Designing a minibinder for a Mycobacteriales ATP-binding protein

How does a small protein grip a surface that is acidic in one place and oily right beside it? Carboxylates are costly to pull out of water unless they find polar partners, while hydrocarbon side chains favor being covered. Our target, an ATP-binding protein from Mycobacteriales, presents both kinds of chemistry at one largely helical site.

The target sequence, which may be one domain of the protein, is: MTGVGKIEELERNSGAPVELRVVADAEQLPVVRAVAETLAVLGDFTLDDIADIKLVVDEVCSELIAGALPGAELTCAFTVSDVGIRISSSSVLVADQVPKSDSFGWHVLQTLTDSIAMSEQSTPDGTSVSVDVVKRRSNT

The starting binder, 63 residues with three helices, is: SRFEIKMKFFAYKLFLKGKSKKEVLEEAIRIAPFADEKEIEKLVKEGGPEAIEKMKKEFKKLL

Structure prediction before any mutation:
Amino acid sequence: MTGVGKIEELERNSGAPVELRVVADAEQLPVVRAVAETLAVLGDFTLDDIADIKLVVDEVCSELIAGALPGAELTCAFTVSDVGIRISSSSVLVADQVPKSDSFGWHVLQTLTDSIAMSEQSTPDGTSVSVDVVKRRSNT
Amino acid sequence: SRFEIKMKFFAYKLFLKGKSKKEVLEEAIRIAPFADEKEIEKLVKEGGPEAIEKMKKEFKKLL
Repeated sequence: MTGVGKIEELERNSGAPVELRVVADAEQLPVVRAVAETLAVLGDFTLDDIADIKLVVDEVCSELIAGALPGAELTCAFTVSDVGIRISSSSVLVADQVPKSDSFGWHVLQTLTDSIAMSEQSTPDGTSVSVDVVKRRSNT
Repeated sequence: SRFEIKMKFFAYKLFLKGKSKKEVLEEAIRIAPFADEKEIEKLVKEGGPEAIEKMKKEFKKLL
């Protein structure tokens, strides 16, 4: 099953996403992690999955914040379903600060998630970057 | 540090997938060329199943 198939499956079986918008500032990371943890707890994820979800959010959002333009916002959308959780994170970055897919952090994200994809679009003011991850529920 | 925590989680997930210590070490060195190989070996050893619970407690305190 491809990554596209996993995304479609989650969307079919889920309700409206929970969206969070904060200033792209490292001081906001505890807020983003707390939201992610709360949603994972309410979604009955295992303790191991919750730890993975928190680390995923921390890594993705740290990378986006580190490259964000002054005054840019960080937006996260969380979609929880019976299959797992999808996390879509985005901001506007300085062009040469876009996360690299061969970085250590990206490799860590690949091991923590079932799929990860990044898209970027250049604009006159900066580069719009979106990172989409999917984490399926662990079977116990 | 964040690098150490992430490397330990990386190693742990590979061990869960059934990778051998040699395989995990090779992958860890490949993805972290900036780090000392002996440090990576120490961190991979610390990412084993017995050590993971201690690491989760440290991670909760950090987060």

All structures and binding effects here are model predictions, and experiments might show something different. Each round edits the baseline, meaning the best design so far, and is judged against it.

What does F9→R, in the binder's first helix, do to recognition of the target? Predicted recognition improves. The phenylalanine rests against target L55. Arginine keeps that contact, adds salt bridges to target D48 and D52, and donates a hydrogen bond to the D48 backbone. Elsewhere, binder I5 takes over from K6 and F59 against target L55, and binder L63 leaves target R33. Arginine probably suits this spot because its stem can lie on the leucine while its charged tip reaches the acids. R9 joins the baseline.

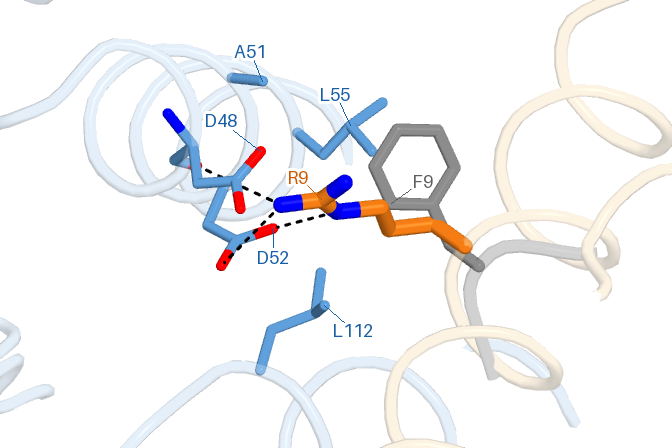
F9→R is shown with the old side chain in gray, the new one in orange, and target D48, A51, D52, L55 and L112 in blue. These views use one predicted model apiece and draw its polar contacts as dashes; some don't hold up in repeat predictions, and the text doesn't count them.

Does F34→I, in a binder loop, make this a better binder? No, it is predicted to make a far worse one. F34 lies against target F104, one aromatic ring on another. With isoleucine, the binder cannot be placed on the target with any certainty, so there are no new contacts to compare. Both side chains are hydrophobic, which suggests that the ring's shape or reach matters. F34 stays.

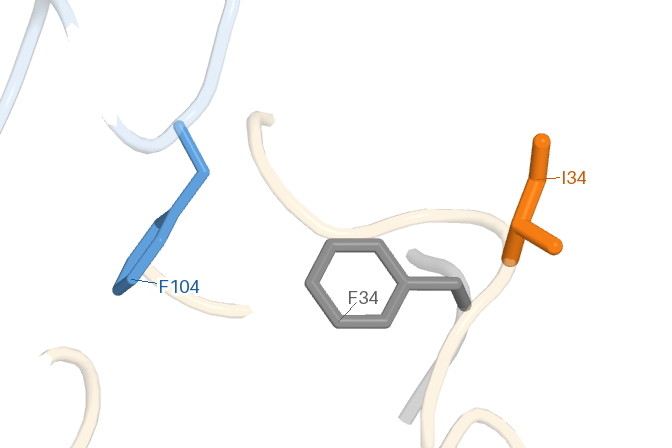
F34→I is shown beside target F104.

Does the M55→K variant, edited in the binder's third helix, gain or lose affinity? Neither, as computed affinity is about the same. Neither methionine nor lysine makes lasting contact with the target, so the added positive charge finds no acid there to pair with. The edit is not kept.

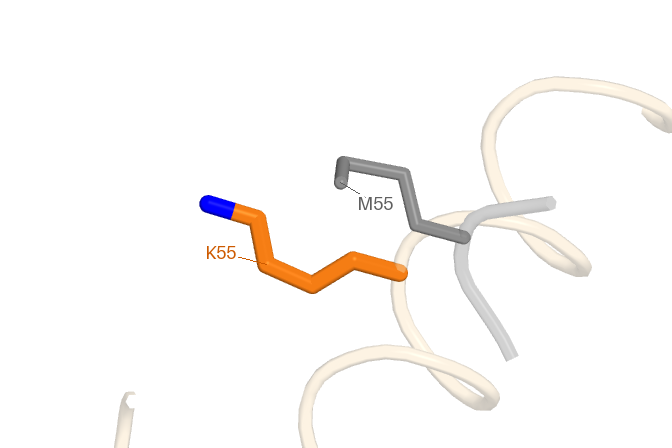
M55→K is shown with no target residue near enough to draw.

How does K21→E, in the binder's second helix, affect recognition? In the model, recognition looks essentially the same. The edit reverses a charge, but the position does not engage the target in either form. The baseline keeps K21.

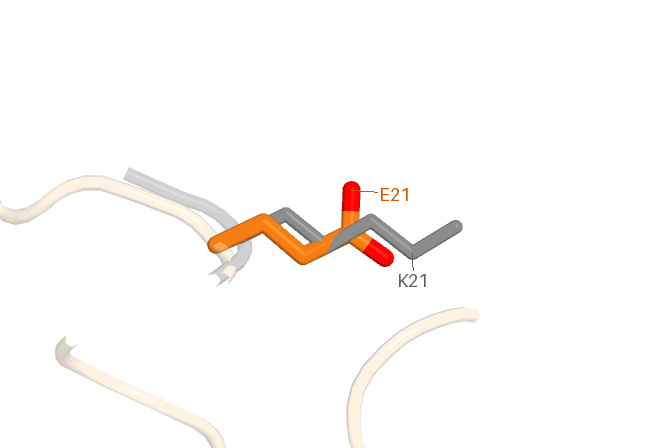
K21→E appears with no target residue in drawing range.

Is the binder better for K6→L, in its first helix? Yes, it is predicted to be. The lysine forms salt bridges with target D58 and E59 and leans on E59, F104 and V108. Leucine keeps only the hydrophobic partners, F104 and V108. Meanwhile binder R2 gains a salt bridge to target E59 and no longer sits near the like charge of target R33. Binder A32 meets target F104, and binder I5 leaves target L55. A likely reading is that leucine covers the oily patch without burying a charge, while R2 attends to the acids. L6 enters the baseline.

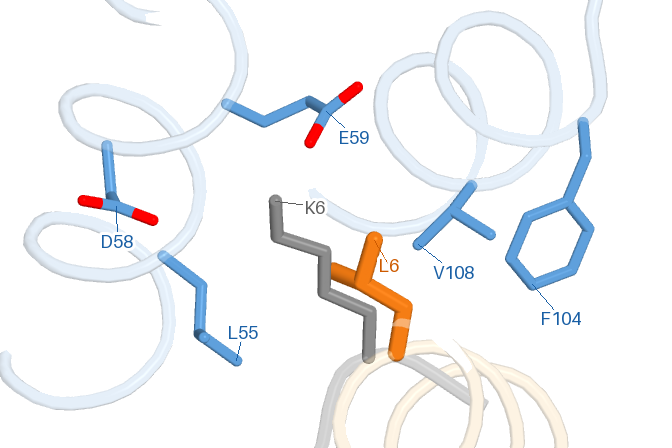
K6→L is shown among target L55, D58, E59, F104 and V108.

Can you tell whether I40→V, in the binder's third helix, raises or lowers affinity? Expected affinity is essentially unchanged. The edit trims one carbon from a side chain that has no stable hold on the target before or after. I40 remains.

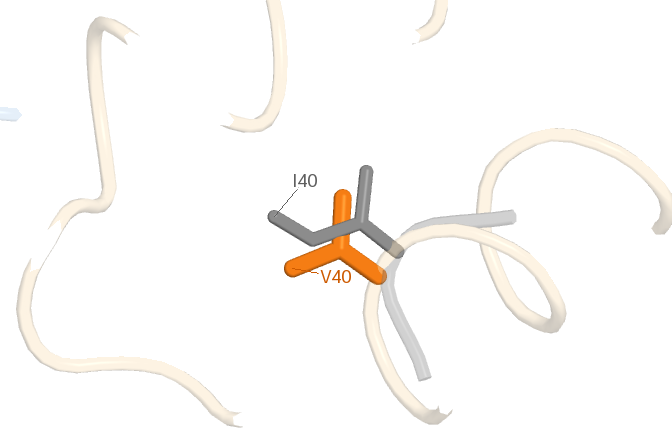
I40→V is shown with no target residue close enough to include.

What happens to recognition with F34→V, back in the binder's loop? Predicted recognition suffers badly. Valine loses the contact that phenylalanine makes with target F104. Binder P33 now touches that ring and binder A32 no longer does, an exchange that apparently cannot make up the loss. Taken with the isoleucine result, this suggests that a short, branched side chain cannot stand in for a broad aromatic face here. The baseline retains F34.

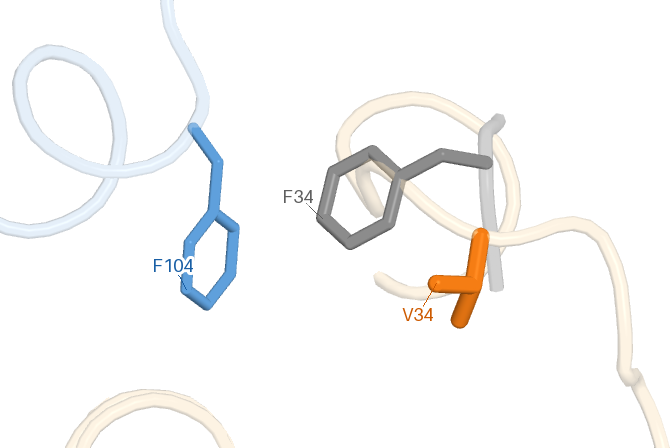
F34→V is shown next to target F104.

Does K60→R, in the binder's third helix, make a better binder? No, by prediction it is hardly different. Arginine preserves the charge and offers more hydrogen-bond donors, but neither residue has a consistent partner on the target. K60 stays.

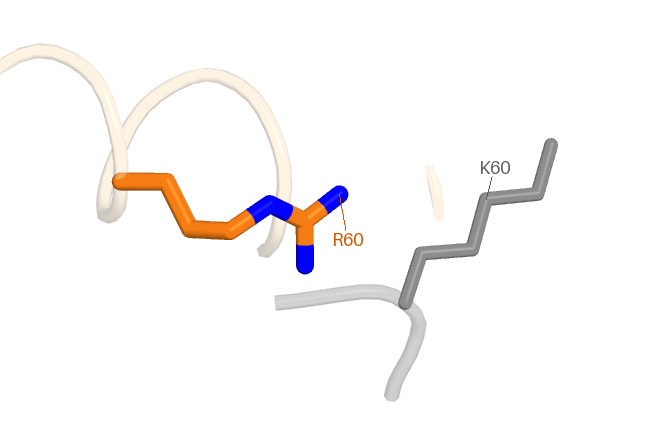
K60→R is shown with the old binder laid onto the new pose and no target residue near enough to draw.

Is affinity gained or lost with G48→L, in the binder's third helix? The variant gains predicted affinity. Neither residue makes a persistent contact with the target, so the contacts do not explain the gain. Glycine is flexible and a poor helix former, and leucine may steady the binder's own fold, though that is only an inference. L48 is carried forward.

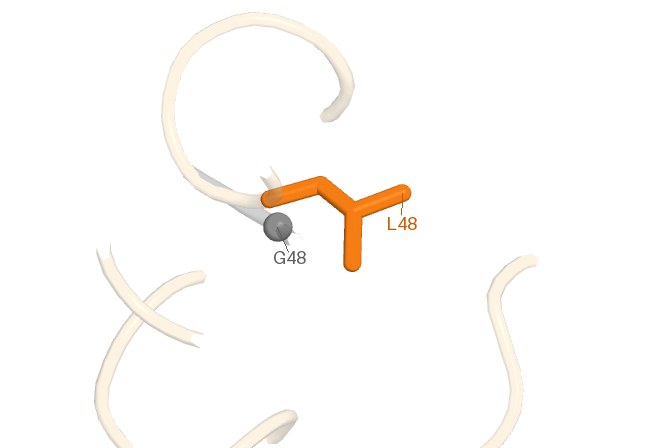
G48→L appears without any target residue in range.

How do G47→A and K57→E, made together in the binder's third helix, affect recognition? Modelled recognition improves. Neither position engages the target before or after, but binder R2 now nestles against target D58 and hydrogen-bonds to its backbone. Alanine could firm up the helix, and glutamate could ease the crowding of positive charge in a lysine-rich stretch. Since the edits arrive together, neither can be given the credit alone. Both join the baseline.

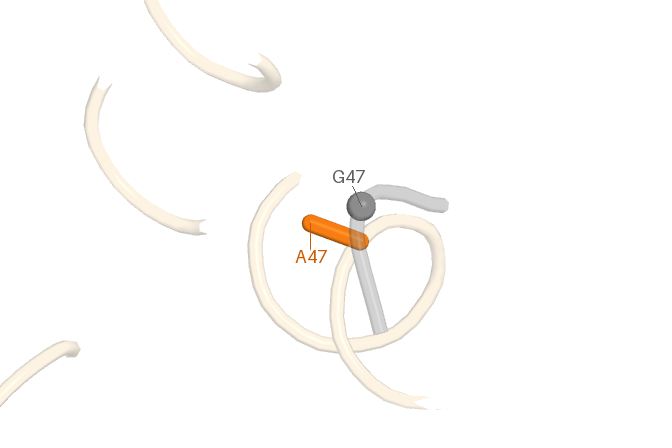
G47→A, one of the two edits, is shown with no target residue close enough to draw.

Does E58→D, also in the binder's third helix, improve the binder? No, its predicted binding is about the same. The acidic side chain becomes one carbon shorter, and neither version holds a contact with the target. The baseline keeps E58.

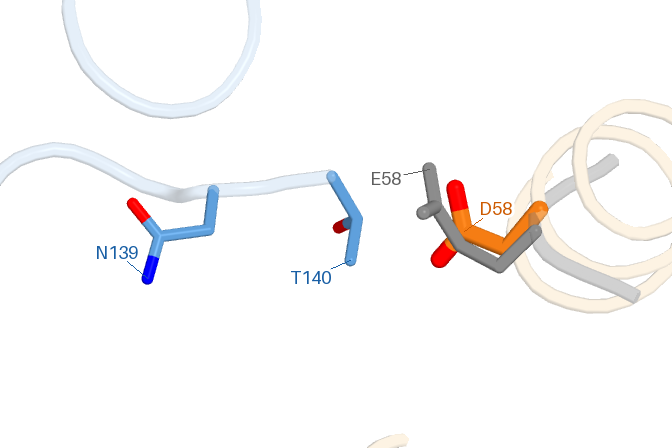
E58→D is shown with target N139 and T140.

Would you expect F10→I, in the binder's first helix, to gain or lose affinity? It loses a great deal of computed affinity. F10 sits on target V108 and T111, and isoleucine touches both of these and F104 too. Binder K13 gains a salt bridge to target D48, but binder K54 parts from that residue, and binder R2 loses its close fit and backbone hydrogen bond with target D58. Touching more neighbors need not mean fitting them better: the flat ring may seat the helix in a way that branched isoleucine, a weaker helix former, cannot. F10 stays.

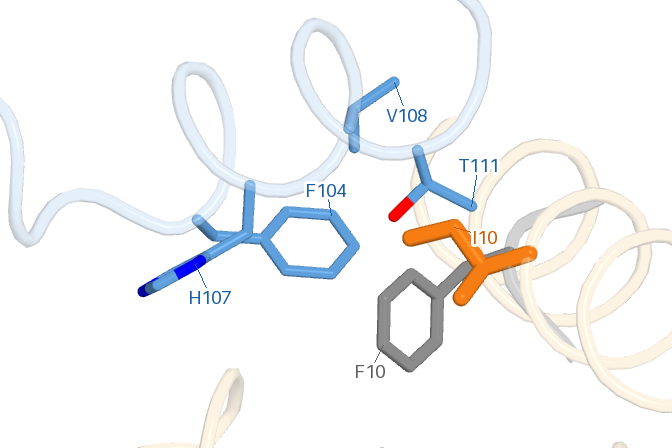
F10→I is shown against target F104, H107, V108 and T111.

What is the effect of K13→N, further along the same binder helix, on recognition? Recognition is predicted to suffer. The lysine stretches across target D52, T111 and L112 and forms a salt bridge with D52, although it also lies near the positive charge of target K135. The shorter, neutral asparagine keeps only T111. Losing the salt bridge and the covered surface seems to cost more than relief from repulsion returns. K13 remains in the baseline.

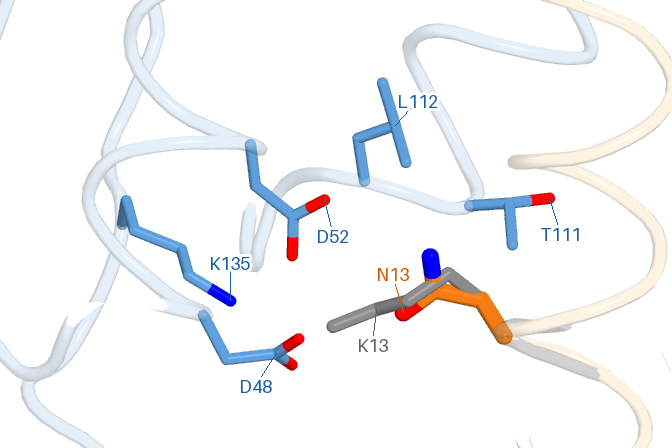
K13→N is shown with target D48, D52, T111, L112 and K135.

Does L6→F, in the binder's first helix, give a better binder? No, a worse one in the prediction. Leucine touches target F104 and V108, and phenylalanine extends this to L55 and E59, while binder R2 loses its snug contact with target D58. The larger ring may crowd the site and cover an acid without offering it a polar partner. Compared with both lysine and phenylalanine, leucine seems to supply hydrophobic surface of a suitable size, and it stays.

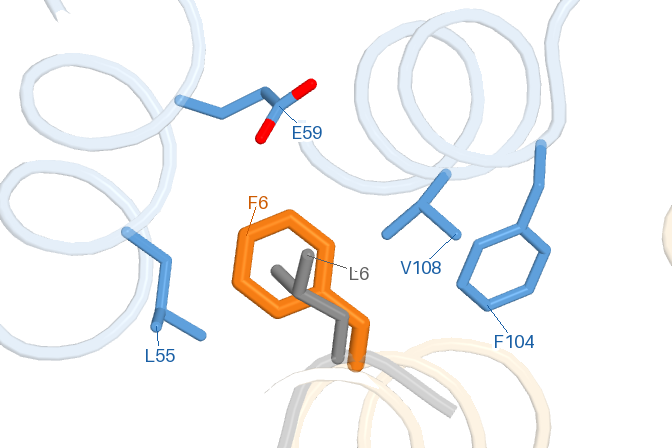
L6→F is shown among target L55, E59, F104 and V108.

Does affinity rise or fall with R9→E, in the binder's first helix? Predicted affinity falls sharply. Glutamate still touches target L55 and adds L112, but arginine's salt bridges and backbone hydrogen bond are gone, and a negative charge now sits by target D52. Binder Y12 loses its hydrogen bond and contact with target D48, and binder K13 no longer presses on target D52. Binder F10 reaches target H107 and binder K54 forms a salt bridge with target D48, yet trading attraction for repulsion probably outweighs both. R9 is retained.

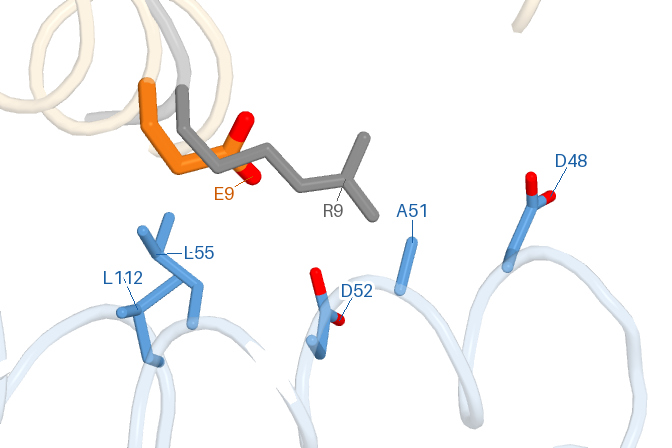
R9→E is shown with target D48, A51, D52, L55 and L112.

How does recognition respond to R9→K at that same binder position? Modelled recognition suffers, though less than with glutamate. Lysine keeps the salt bridge to target D52 and touches L55 and L112, but makes neither of arginine's links to D48. Binder Y12 also lets go of target D48, and binder R2 loses its hydrogen bond to the target D58 backbone. New interactions appear as binder F10 meets target H107, binder K54 pairs its charge with target D48, and binder K61 hydrogen-bonds to the target T140 backbone. Positive charge seems to be only part of the requirement, since arginine's wide tip can serve both acids at once. The baseline keeps R9.

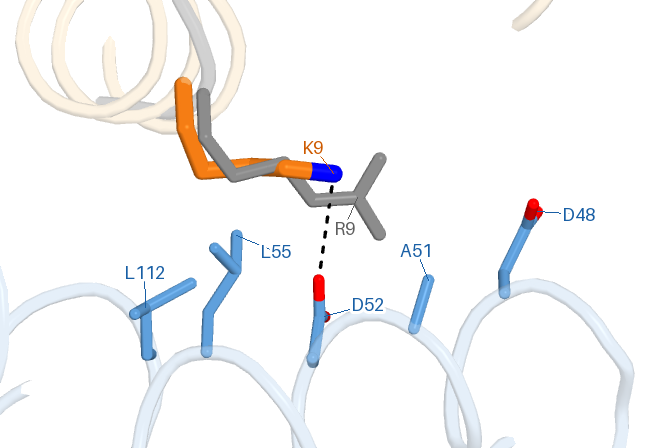
R9→K is shown with target D48, A51, D52, L55 and L112.

The best design overall carries F9→R, K6→L, G48→L, G47→A and K57→E. It is predicted to bind far better than the starting design, and its interface is modelled with confidence.

Its sequence is: SRFEILMKRFAYKLFLKGKSKKEVLEEAIRIAPFADEKEIEKLVKEALPEAIEKMKEEFKKLL

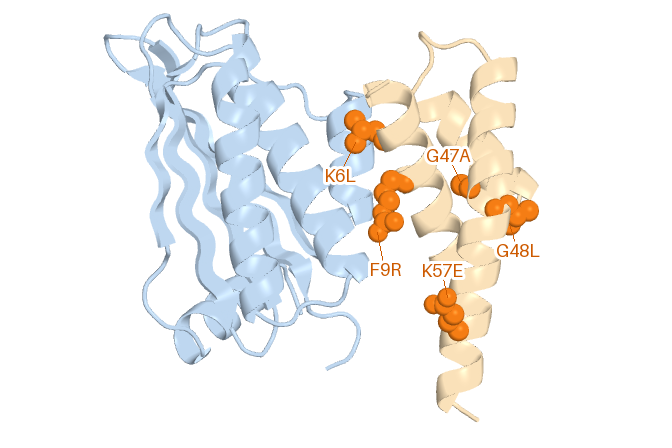
The whole final complex is shown with the target in pale blue, the binder in pale orange, and the side chains that differ from the start as orange spheres.

So what does this target want from a binder? On its acidic side, the predictions favor long, positive side chains projecting from the binder's first helix. Arginine at position 9 spans target D48 and D52, and does better than lysine, phenylalanine or glutamate. Lysine at position 13 pairs with target D52 while covering T111 and L112. Binder R2 engages target D58 and E59, and binder Y12 and K54 meet target D48, although no round tests those positions directly.

On the oily side, the predictions favor particular shapes: leucine at binder position 6 against target F104 and V108, phenylalanine at 10 over target V108 and T111, and phenylalanine at 34 against target F104. Binder F3, M7, I31 and A32 also gather around that target ring. Away from the interface, they favor leucine at binder position 48 and the pair A47 and E57, possibly for a steadier third helix.

The predictions argue most strongly against an acid at binder position 9 and against smaller, branched side chains in place of the rings at 10 and 34. They also disfavor a short, neutral residue at 13, and a lysine or bulky ring at 6. The edits tried at 21, 40, 55, 58 and 60, none of which holds a contact with the target, make little predicted difference.